# Designing a minibinder against Helicobacter BioD

The target is the ATP-dependent dethiobiotin synthetase BioD from an unclassified Helicobacter.

Target sequence: MIIFISGTGTGIGKTFINIKINQALIKKGYKICSLKPIETGVIKQPQDAILHKKNQSNKLKLDDICFYTFSTPSSPFVADINNIIDINLLKQKVKSLEKQYDIVLIEGAGGLFVPIKKNYFFIDLIKELESICFLICSDKLGCINEILVHREALKNRNIKFISIINLFNESSFLEISYPFLKDLDNNFIFQMQEKELLDYILLLKN

Starting binder sequence: HEFRLSPRRRQEYLDFLMIIAEDFGFTEEEKEELAEEALNFLEAIAREEGMTLEEFHSLLMRFLAEDFDEFVEEFRRRR

In silico complex, binder last:
Amino acid sequence: MIIFISGTGTGIGKTFINIKINQALIKKGYKICSLKPIETGVIKQPQDAILHKKNQSNKLKLDDICFYTFSTPSSPFVADINNIIDINLLKQKVKSLEKQYDIVLIEGAGGLFVPIKKNYFFIDLIKELESICFLICSDKLGCINEILVHREALKNRNIKFISIINLFNESSFLEISYPFLKDLDNNFIFQMQEKELLDYILLLKN
Amino acid sequence: HEFRLSPRRRQEYLDFLMIIAEDFGFTEEEKEELAEEALNFLEAIAREEGMTLEEFHSLLMRFLAEDFDEFVEEFRRRR
Repeated sequence: MIIFISGTGTGIGKTFINIKINQALIKKGYKICSLKPIETGVIKQPQDAILHKKNQSNKLKLDDICFYTFSTPSSPFVADINNIIDINLLKQKVKSLEKQYDIVLIEGAGGLFVPIKKNYFFIDLIKELESICFLICSDKLGCINEILVHREALKNRNIKFISIINLFNESSFLEISYPFLKDLDNNFIFQMQEKELLDYILLLKN
Repeated sequence: HEFRLSPRRRQEYLDFLMIIAEDFGFTEEEKEELAEEALNFLEAIAREEGMTLEEFHSLLMRFLAEDFDEFVEEFRRRR
């Protein structure tokens, strides 16, 4: 099973959520690997990929976790001036790991419509990997529009997903945004509801 | 306003820091002390800089990737 952790933006807690999921599943006895295939804004070493490496007990090396690094703090498309990203090779590496591990966790760079190639976005990779999308959502004012737009894009592509709300502004969010969102569907989980998240993952595994 | 974590959010970050500290061979008590010291250090920076919670989260993640191993070595030397 492949779980793709994406978000409505950058800096919204994708790596934090990925590490929590990884540790909780390891404690349940699953064979897990955790990947950051593309990392941009790298100065010395890829920060997110290092955290992925440090928090998994398998024999994967950093180069097995992070396939492409770029110094430019931008989308992969903009950063990849030499056009070195090979999407087919990336997909083959992930699919090979899916045969070796119970769950492959993948962290994207930025959000669903971040371009990797001119006409190829992370949402296309999520679809082609036949992955389940964990959409990490901001709780800032205006988040309802961002959440609905991203969920619509996933629904229109028949991508199975859940929405995880990362609460940086809890009081404001619960007062302003949550009254609307609670009446949608049951695909919303808050980051502090780890048990509900694990129950969902275990249901999908079976 | 001065930066402040709610008690629930603060405990969430403490638990996360203890997850990160697992591979360093500490006792449970030592992991709790290390996590508390690291969080106090980062909270002091966040207060000085007037950070939002989102900015604090970015500081925490960068600290864990780049500086935590050195922080752990300093912690060991004091014990």

Every structure and every effect on binding described here comes from computational prediction, not from measurement.

## 1. p.Phe16Met

The binder's Phe16, in helix 1, rests against the target's Phe16, Ile19 and Lys20. With methionine in its place, predicted affinity is essentially unchanged, so the starting design remains the baseline. Methionine keeps the contacts with the target's Phe16 and Ile19 but loses Lys20. A flexible hydrophobic chain appears to cover this patch about as well as a ring.

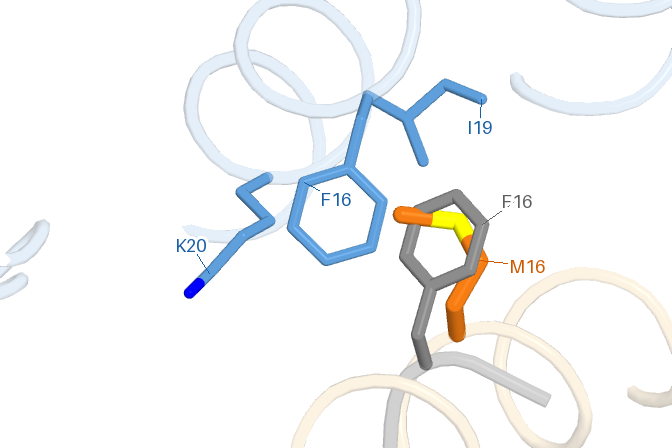
The site of p.Phe16Met, with the old side chain in gray, the new one in orange and the target's Phe16, Ile19 and Lys20 in blue. Only one of the repeated predictions is pictured each time, with dashes for its possible hydrogen bonds; some don't hold up in repeat predictions, and the text doesn't count them.

## 2. p.Glu12Tyr

One turn earlier, the binder's Glu12 touches the target's Phe16 and forms a salt bridge with its Lys20. The tyrosine variant ranks about level with the baseline and is not kept. Tyr12 lies against the target's Phe16, Lys20, Met192 and Glu194 and hydrogen bonds to the backbone of Gln191. The broader contact may simply offset the lost charge pair.

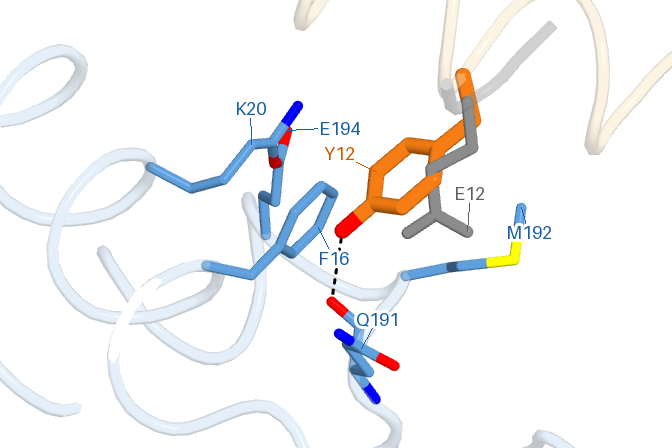
The mutation p.Glu12Tyr beside the target's Phe16, Lys20, Gln191, Met192 and Glu194.

## 3. p.Asp69Gln

Asp69, in the binder's helix 3, makes a salt bridge with the target's Lys54. Changing it to glutamine is computed to be neutral, and the baseline stays. Gln69 has no persistent contact with the target, which suggests that the bridge contributes little, as is common for charge pairs exposed to water.

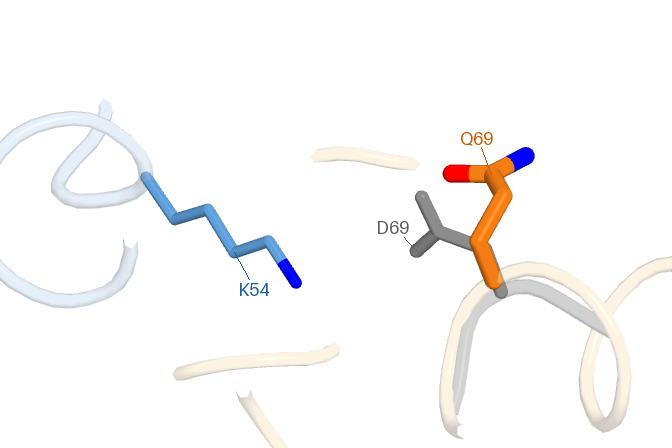
The mutation p.Asp69Gln with the target's Lys54.

## 4. p.Ile20Arg

The binder's Ile20, in helix 1, sits against the target's Ile19. Arginine here causes a large decrease in predicted affinity and is discarded. The variant cannot be placed reliably on the target, so its contacts are unknown. A long, charged side chain is probably a poor partner for this hydrophobic spot.

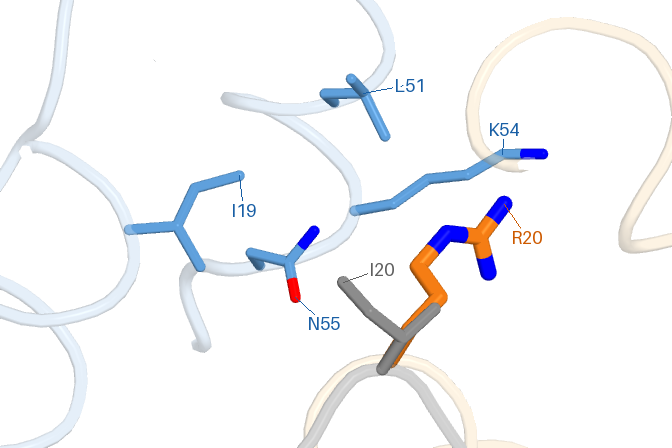
The mutation p.Ile20Arg near the target's Ile19, Leu51, Lys54 and Asn55.

## 5. p.Ala65Phe

Ala65, in the binder's helix 3, nestles against the target's Gln47 and Leu51. The phenylalanine variant ranks worse, leaving the baseline as it is. The prediction settles on no dependable binding arrangement. Where a methyl group already reaches the target, there may be too little room for a ring.

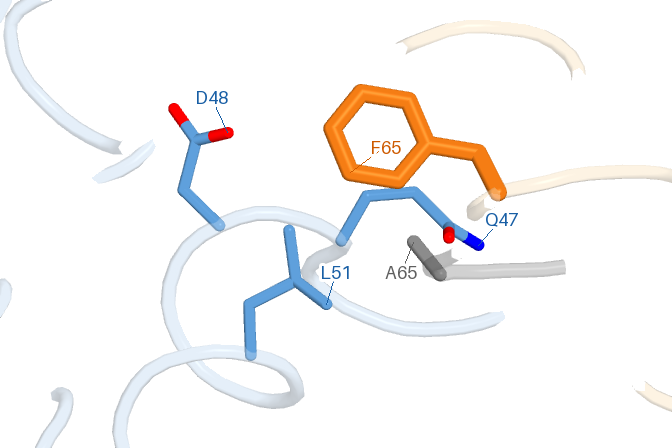
The mutation p.Ala65Phe with the target's Gln47, Asp48 and Leu51.

## 6. p.Glu12Asn/p.His57Asn/p.Arg62Lys

The binder's Glu12 contacts the target's Phe16 and Lys20. In helix 3, His57 lies against the target's Phe16 and Phe168, while Arg62 only grazes Gln47. The combination is computed to be strongly unfavorable and is dropped.

No trustworthy complex emerges. Removing the histidine ring from its aromatic neighbors is a plausible cause, but the effects of the three mutations cannot be separated.

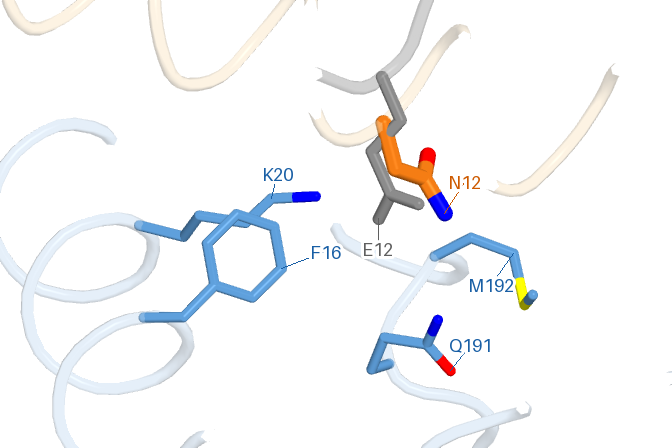
The p.Glu12Asn site with the target's Phe16, Lys20, Gln191 and Met192.

## 7. p.Arg8Lys/p.Arg62Tyr

Arg8, in the binder's helix 1, forms a salt bridge with the target's Glu170, and Arg62 lies at the fringe of the interface near Gln47. Predicted affinity holds roughly steady, and the baseline is retained. Lys8 makes no lasting contact, while Tyr62 merely brushes the target's Gln47. Unless the mutations cancel each other, neither arginine seems essential.

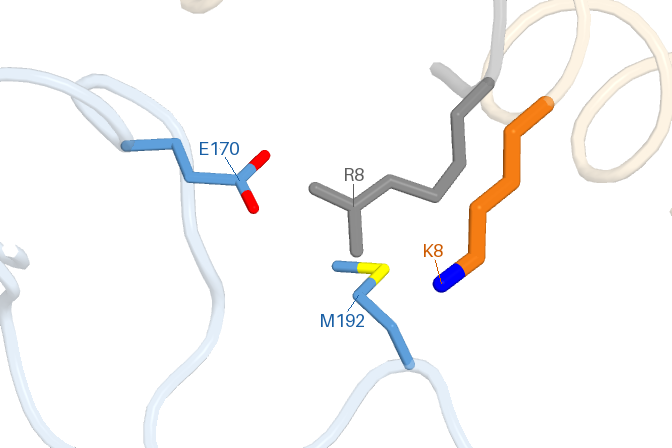
The p.Arg8Lys site with the target's Glu170 and Met192.

## 8. p.Glu54Gln

The binder's Glu54, in helix 3, forms a salt bridge with the target's Lys140 and leans on Phe168. With glutamine, predicted affinity increases sharply, and this variant becomes the baseline.

Gln54 gives up the bridge, stays against the target's Phe168 and hydrogen bonds to the backbone of Gly11. Elsewhere, the binder's Glu12 gains a hydrogen bond to the target's Gln191. Glutamine has nearly the shape of glutamate, but it is easier to shield from water and can donate a hydrogen bond. Those properties likely suit a site between a loop backbone and an aromatic ring.

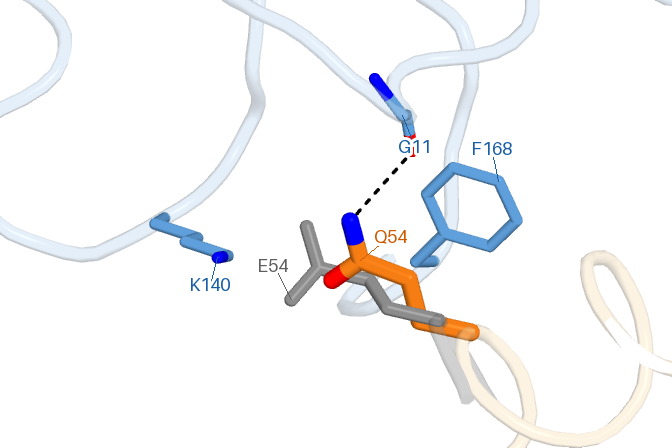
The mutation p.Glu54Gln among the target's Gly11, Lys140 and Phe168.

## 9. p.Glu28Gln

Glu28 lies in the binder's helix 2 and has no regular contact with the target. The glutamine variant ranks better and is carried forward as the baseline. Gln28 also stays clear of the target, although the binder's Arg9 now touches the target's Gln191. The contacts offer no direct explanation for the gain.

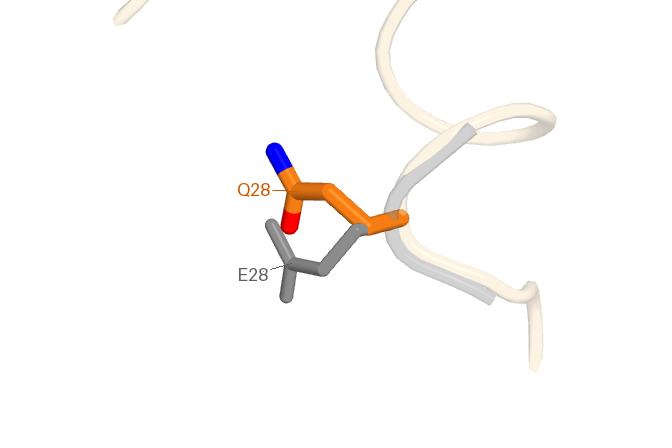
The mutation p.Glu28Gln, with no target residue near enough to be drawn.

## 10. p.Glu12Asp/p.Leu53Asn/p.Glu66Phe

In the current baseline, the binder's Glu12 hydrogen bonds to the target's Gln191. In helix 3, Leu53 rests on the target's Phe168, and Glu66 lies against Gln47 and hydrogen bonds to it. Together the mutations are computed to be favorable, and all three enter the baseline.

Asp12 keeps the bond to the target's Gln191 and forms a salt bridge with Lys20. Asn53 stays against the target's Phe168 while hydrogen bonding to its backbone and to Asn169. Phe66 trades a hydrogen bond for wider packing across the target's Gln45, Gln47 and Ile50.

Other binder residues adjust too. Arg62 settles against the target's Gln47, and the backbone of Ala65 bonds to the target's Lys54. Arg9 loses its contact with the target's Gln191, and Ile20 parts from the target's Ile19. Better polar pairing and broader hydrophobic coverage may both help, but no single mutation can be credited.

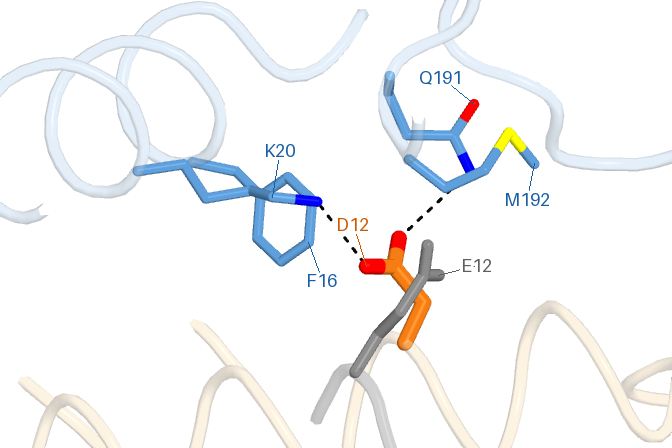
The p.Glu12Asp site with the target's Phe16, Lys20, Gln191 and Met192.

## 11. p.Arg9His/p.Phe16Tyr/p.Ala65His

Arg9, in the binder's helix 1, hydrogen bonds to the target's Asn166 and the backbone of Leu167, and lies along Phe168. The binder's Phe16 covers the target's Phe16, Ile19 and Lys20. Ala65 fits against the target's Gln47 and Leu51, with its backbone bonded to Lys54. This variant ranks far worse and is set aside.

Its position on the target is uncertain, and any of the mutations could be responsible. Histidine lacks arginine's reach, tyrosine brings a hydroxyl to a largely hydrophobic patch, and position 65 again receives a ring.

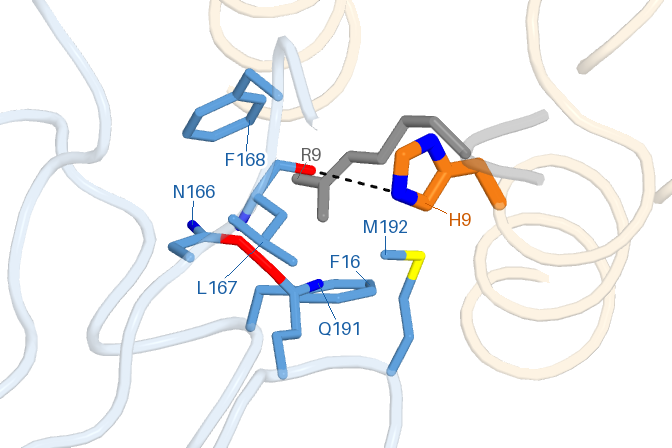
The p.Arg9His site with the target's Phe16, Asn166, Leu167, Phe168, Gln191 and Met192.

## 12. p.Met61His/p.Ala65Glu

The binder's Met61, in helix 3, touches the target's Thr15, Phe16 and Leu51. One turn along, Ala65 meets the target's Gln47, Leu51 and Lys54. Predicted affinity decreases steeply, so the baseline stands. No reliable bound structure is obtained. Both mutations put polar groups where nonpolar ones meet the target's Leu51, and either or both may disrupt that packing.

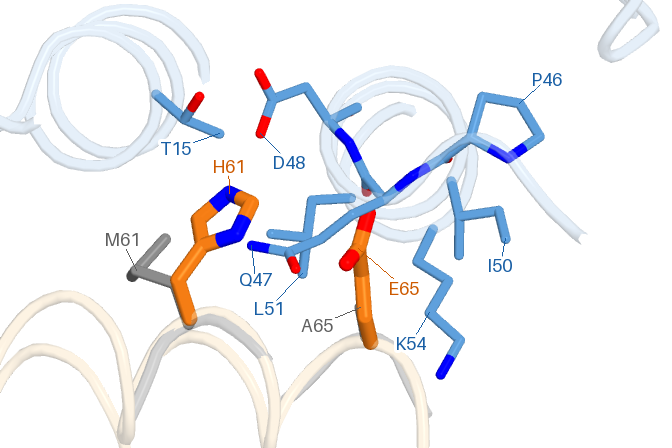
The p.Met61His/p.Ala65Glu variant laid onto the earlier design's pose, near the target's Thr15, Gln47, Asp48, Leu51 and Lys54.

## 13. p.Arg8Asn/p.Ile19Met

In helix 1, the binder's Arg8 now lies against the target's Glu170 and Met192 and keeps its salt bridge with Glu170. The binder's Ile19 touches the target's Gln23. The pair of mutations ranks better and forms the new baseline.

Asn8 stays against the target's Glu170 and hydrogen bonds to it, while Met19 reaches the target's Lys20 as well as Gln23. The binder's Asn53 loses its bond to the target's Asn169. A short amide may be enough at position 8, and methionine may fit well along the target's long side chains, though their separate contributions are unknown.

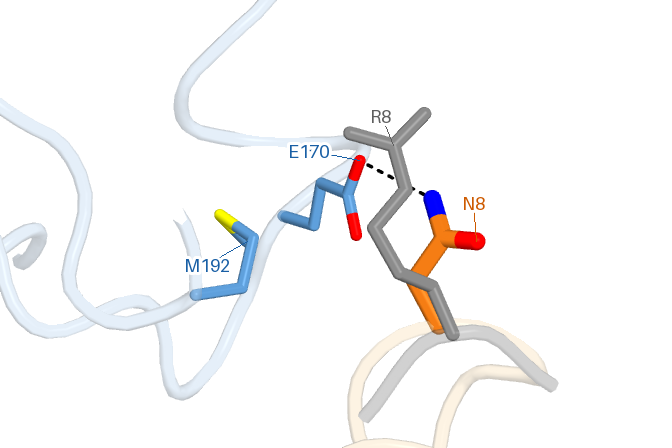
The p.Arg8Asn site with the target's Glu170 and Met192.

## 14. p.Arg9Trp/p.Arg62Leu

The binder's Arg9 hydrogen bonds to the target's Asn166 and the Leu167 backbone, and rests against Phe168 and Gln191. Arg62 contacts the target's Gln47. These mutations are computed to be highly unfavorable and are not adopted.

Trp9 packs against the target's Phe16, Leu167, Phe168 and Gln191 and retains the backbone bond, but the bond to Asn166 disappears. Leu62 hardly reaches the target's Gln47, and the binder's Asp12 loses its bond to the target's Gln191. Added packing apparently cannot replace the polar network around Arg9, although the change at position 62 may share the blame.

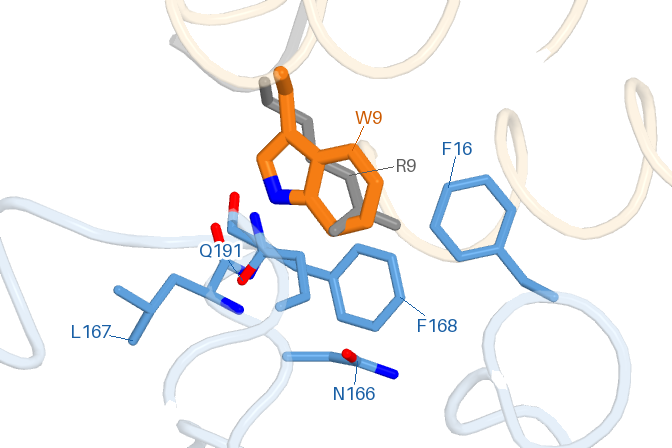
The p.Arg9Trp site with the target's Phe16, Asn166, Leu167, Phe168 and Gln191.

## 15. p.Ala65Tyr

The binder's Ala65 still sits against the target's Gln47 and Leu51, its backbone bonded to Lys54. Tyrosine brings a large decrease in predicted affinity, and the baseline is kept.

Tyr65 touches the target's Gln47 and Leu51 and adds a hydrogen bond to Asp48, but the backbone bond to Lys54 is gone. The binder also loses the contacts of Met61 with the target's Leu51 and of Arg62 with Gln47, along with the hydrogen bond from Asn8 to Glu170. The ring probably pushes the binder out of its close fit, consistent with the poor ranking of every variant that enlarges this position.

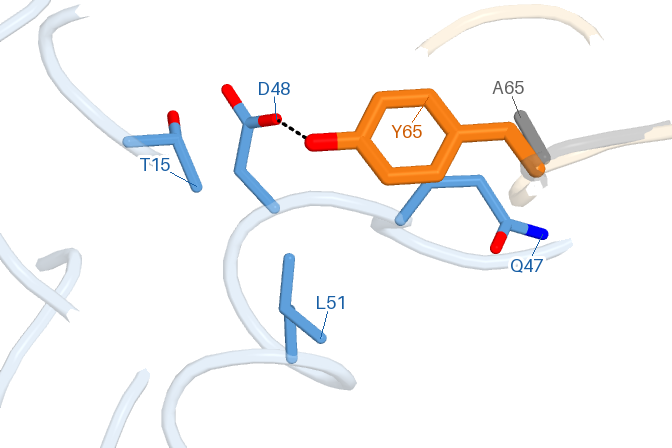
The mutation p.Ala65Tyr, with the old binder laid onto the new pose, beside the target's Thr15, Gln47, Asp48 and Leu51.

## The resulting design

The best design is variant 13, which carries p.Arg8Asn/p.Glu12Asp/p.Ile19Met/p.Glu28Gln/p.Leu53Asn/p.Glu54Gln/p.Glu66Phe relative to the start. It ranks far better than the starting binder, and its interface is predicted with confidence.

Final binder sequence: HEFRLSPNRRQDYLDFLMMIAEDFGFTQEEKEELAEEALNFLEAIAREEGMTNQEFHSLLMRFLAFDFDEFVEEFRRRR

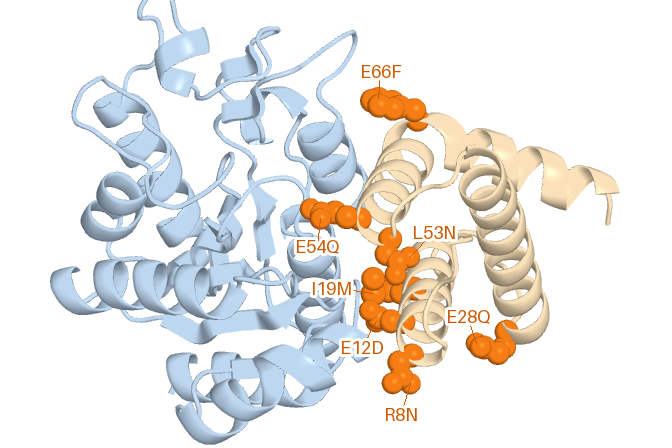
The whole final complex, with the target in pale blue, the binder in pale orange and the side chains that differ from the start as orange spheres.

## What this target wants from a binder

The predictions favor a binder whose helices 1 and 3 enclose the target's Phe16 and cover the neighboring hydrophobic surface. The binder's Tyr13, Phe16, His57 and Met61 all meet that ring, and methionine serves about as well as phenylalanine at position 16. Met19 and Phe66 extend the packing toward the target's Gln23 and Ile50, though each arrived alongside other mutations.

Around the target's Asn166 to Glu170, the predictions favor well-placed hydrogen-bonding side chains: Arg9, with neutral amides at binder positions 8, 53 and 54. Gln54 has the clearest support, having given a large predicted gain alone, although only its Phe168 contact persists in the final model. Asp12 links the target's Lys20 and Gln191, and Gln28 helps for reasons that remain unclear.

Binder position 65 is best kept small. The predictions also argue against arginine at position 20 and, less certainly because other mutations came with them, against replacing Arg9, His57 or Met61. Salt bridges alone are a poor guide here: those at binder positions 8, 54 and 69 can each be given up in variants that rank as well or better.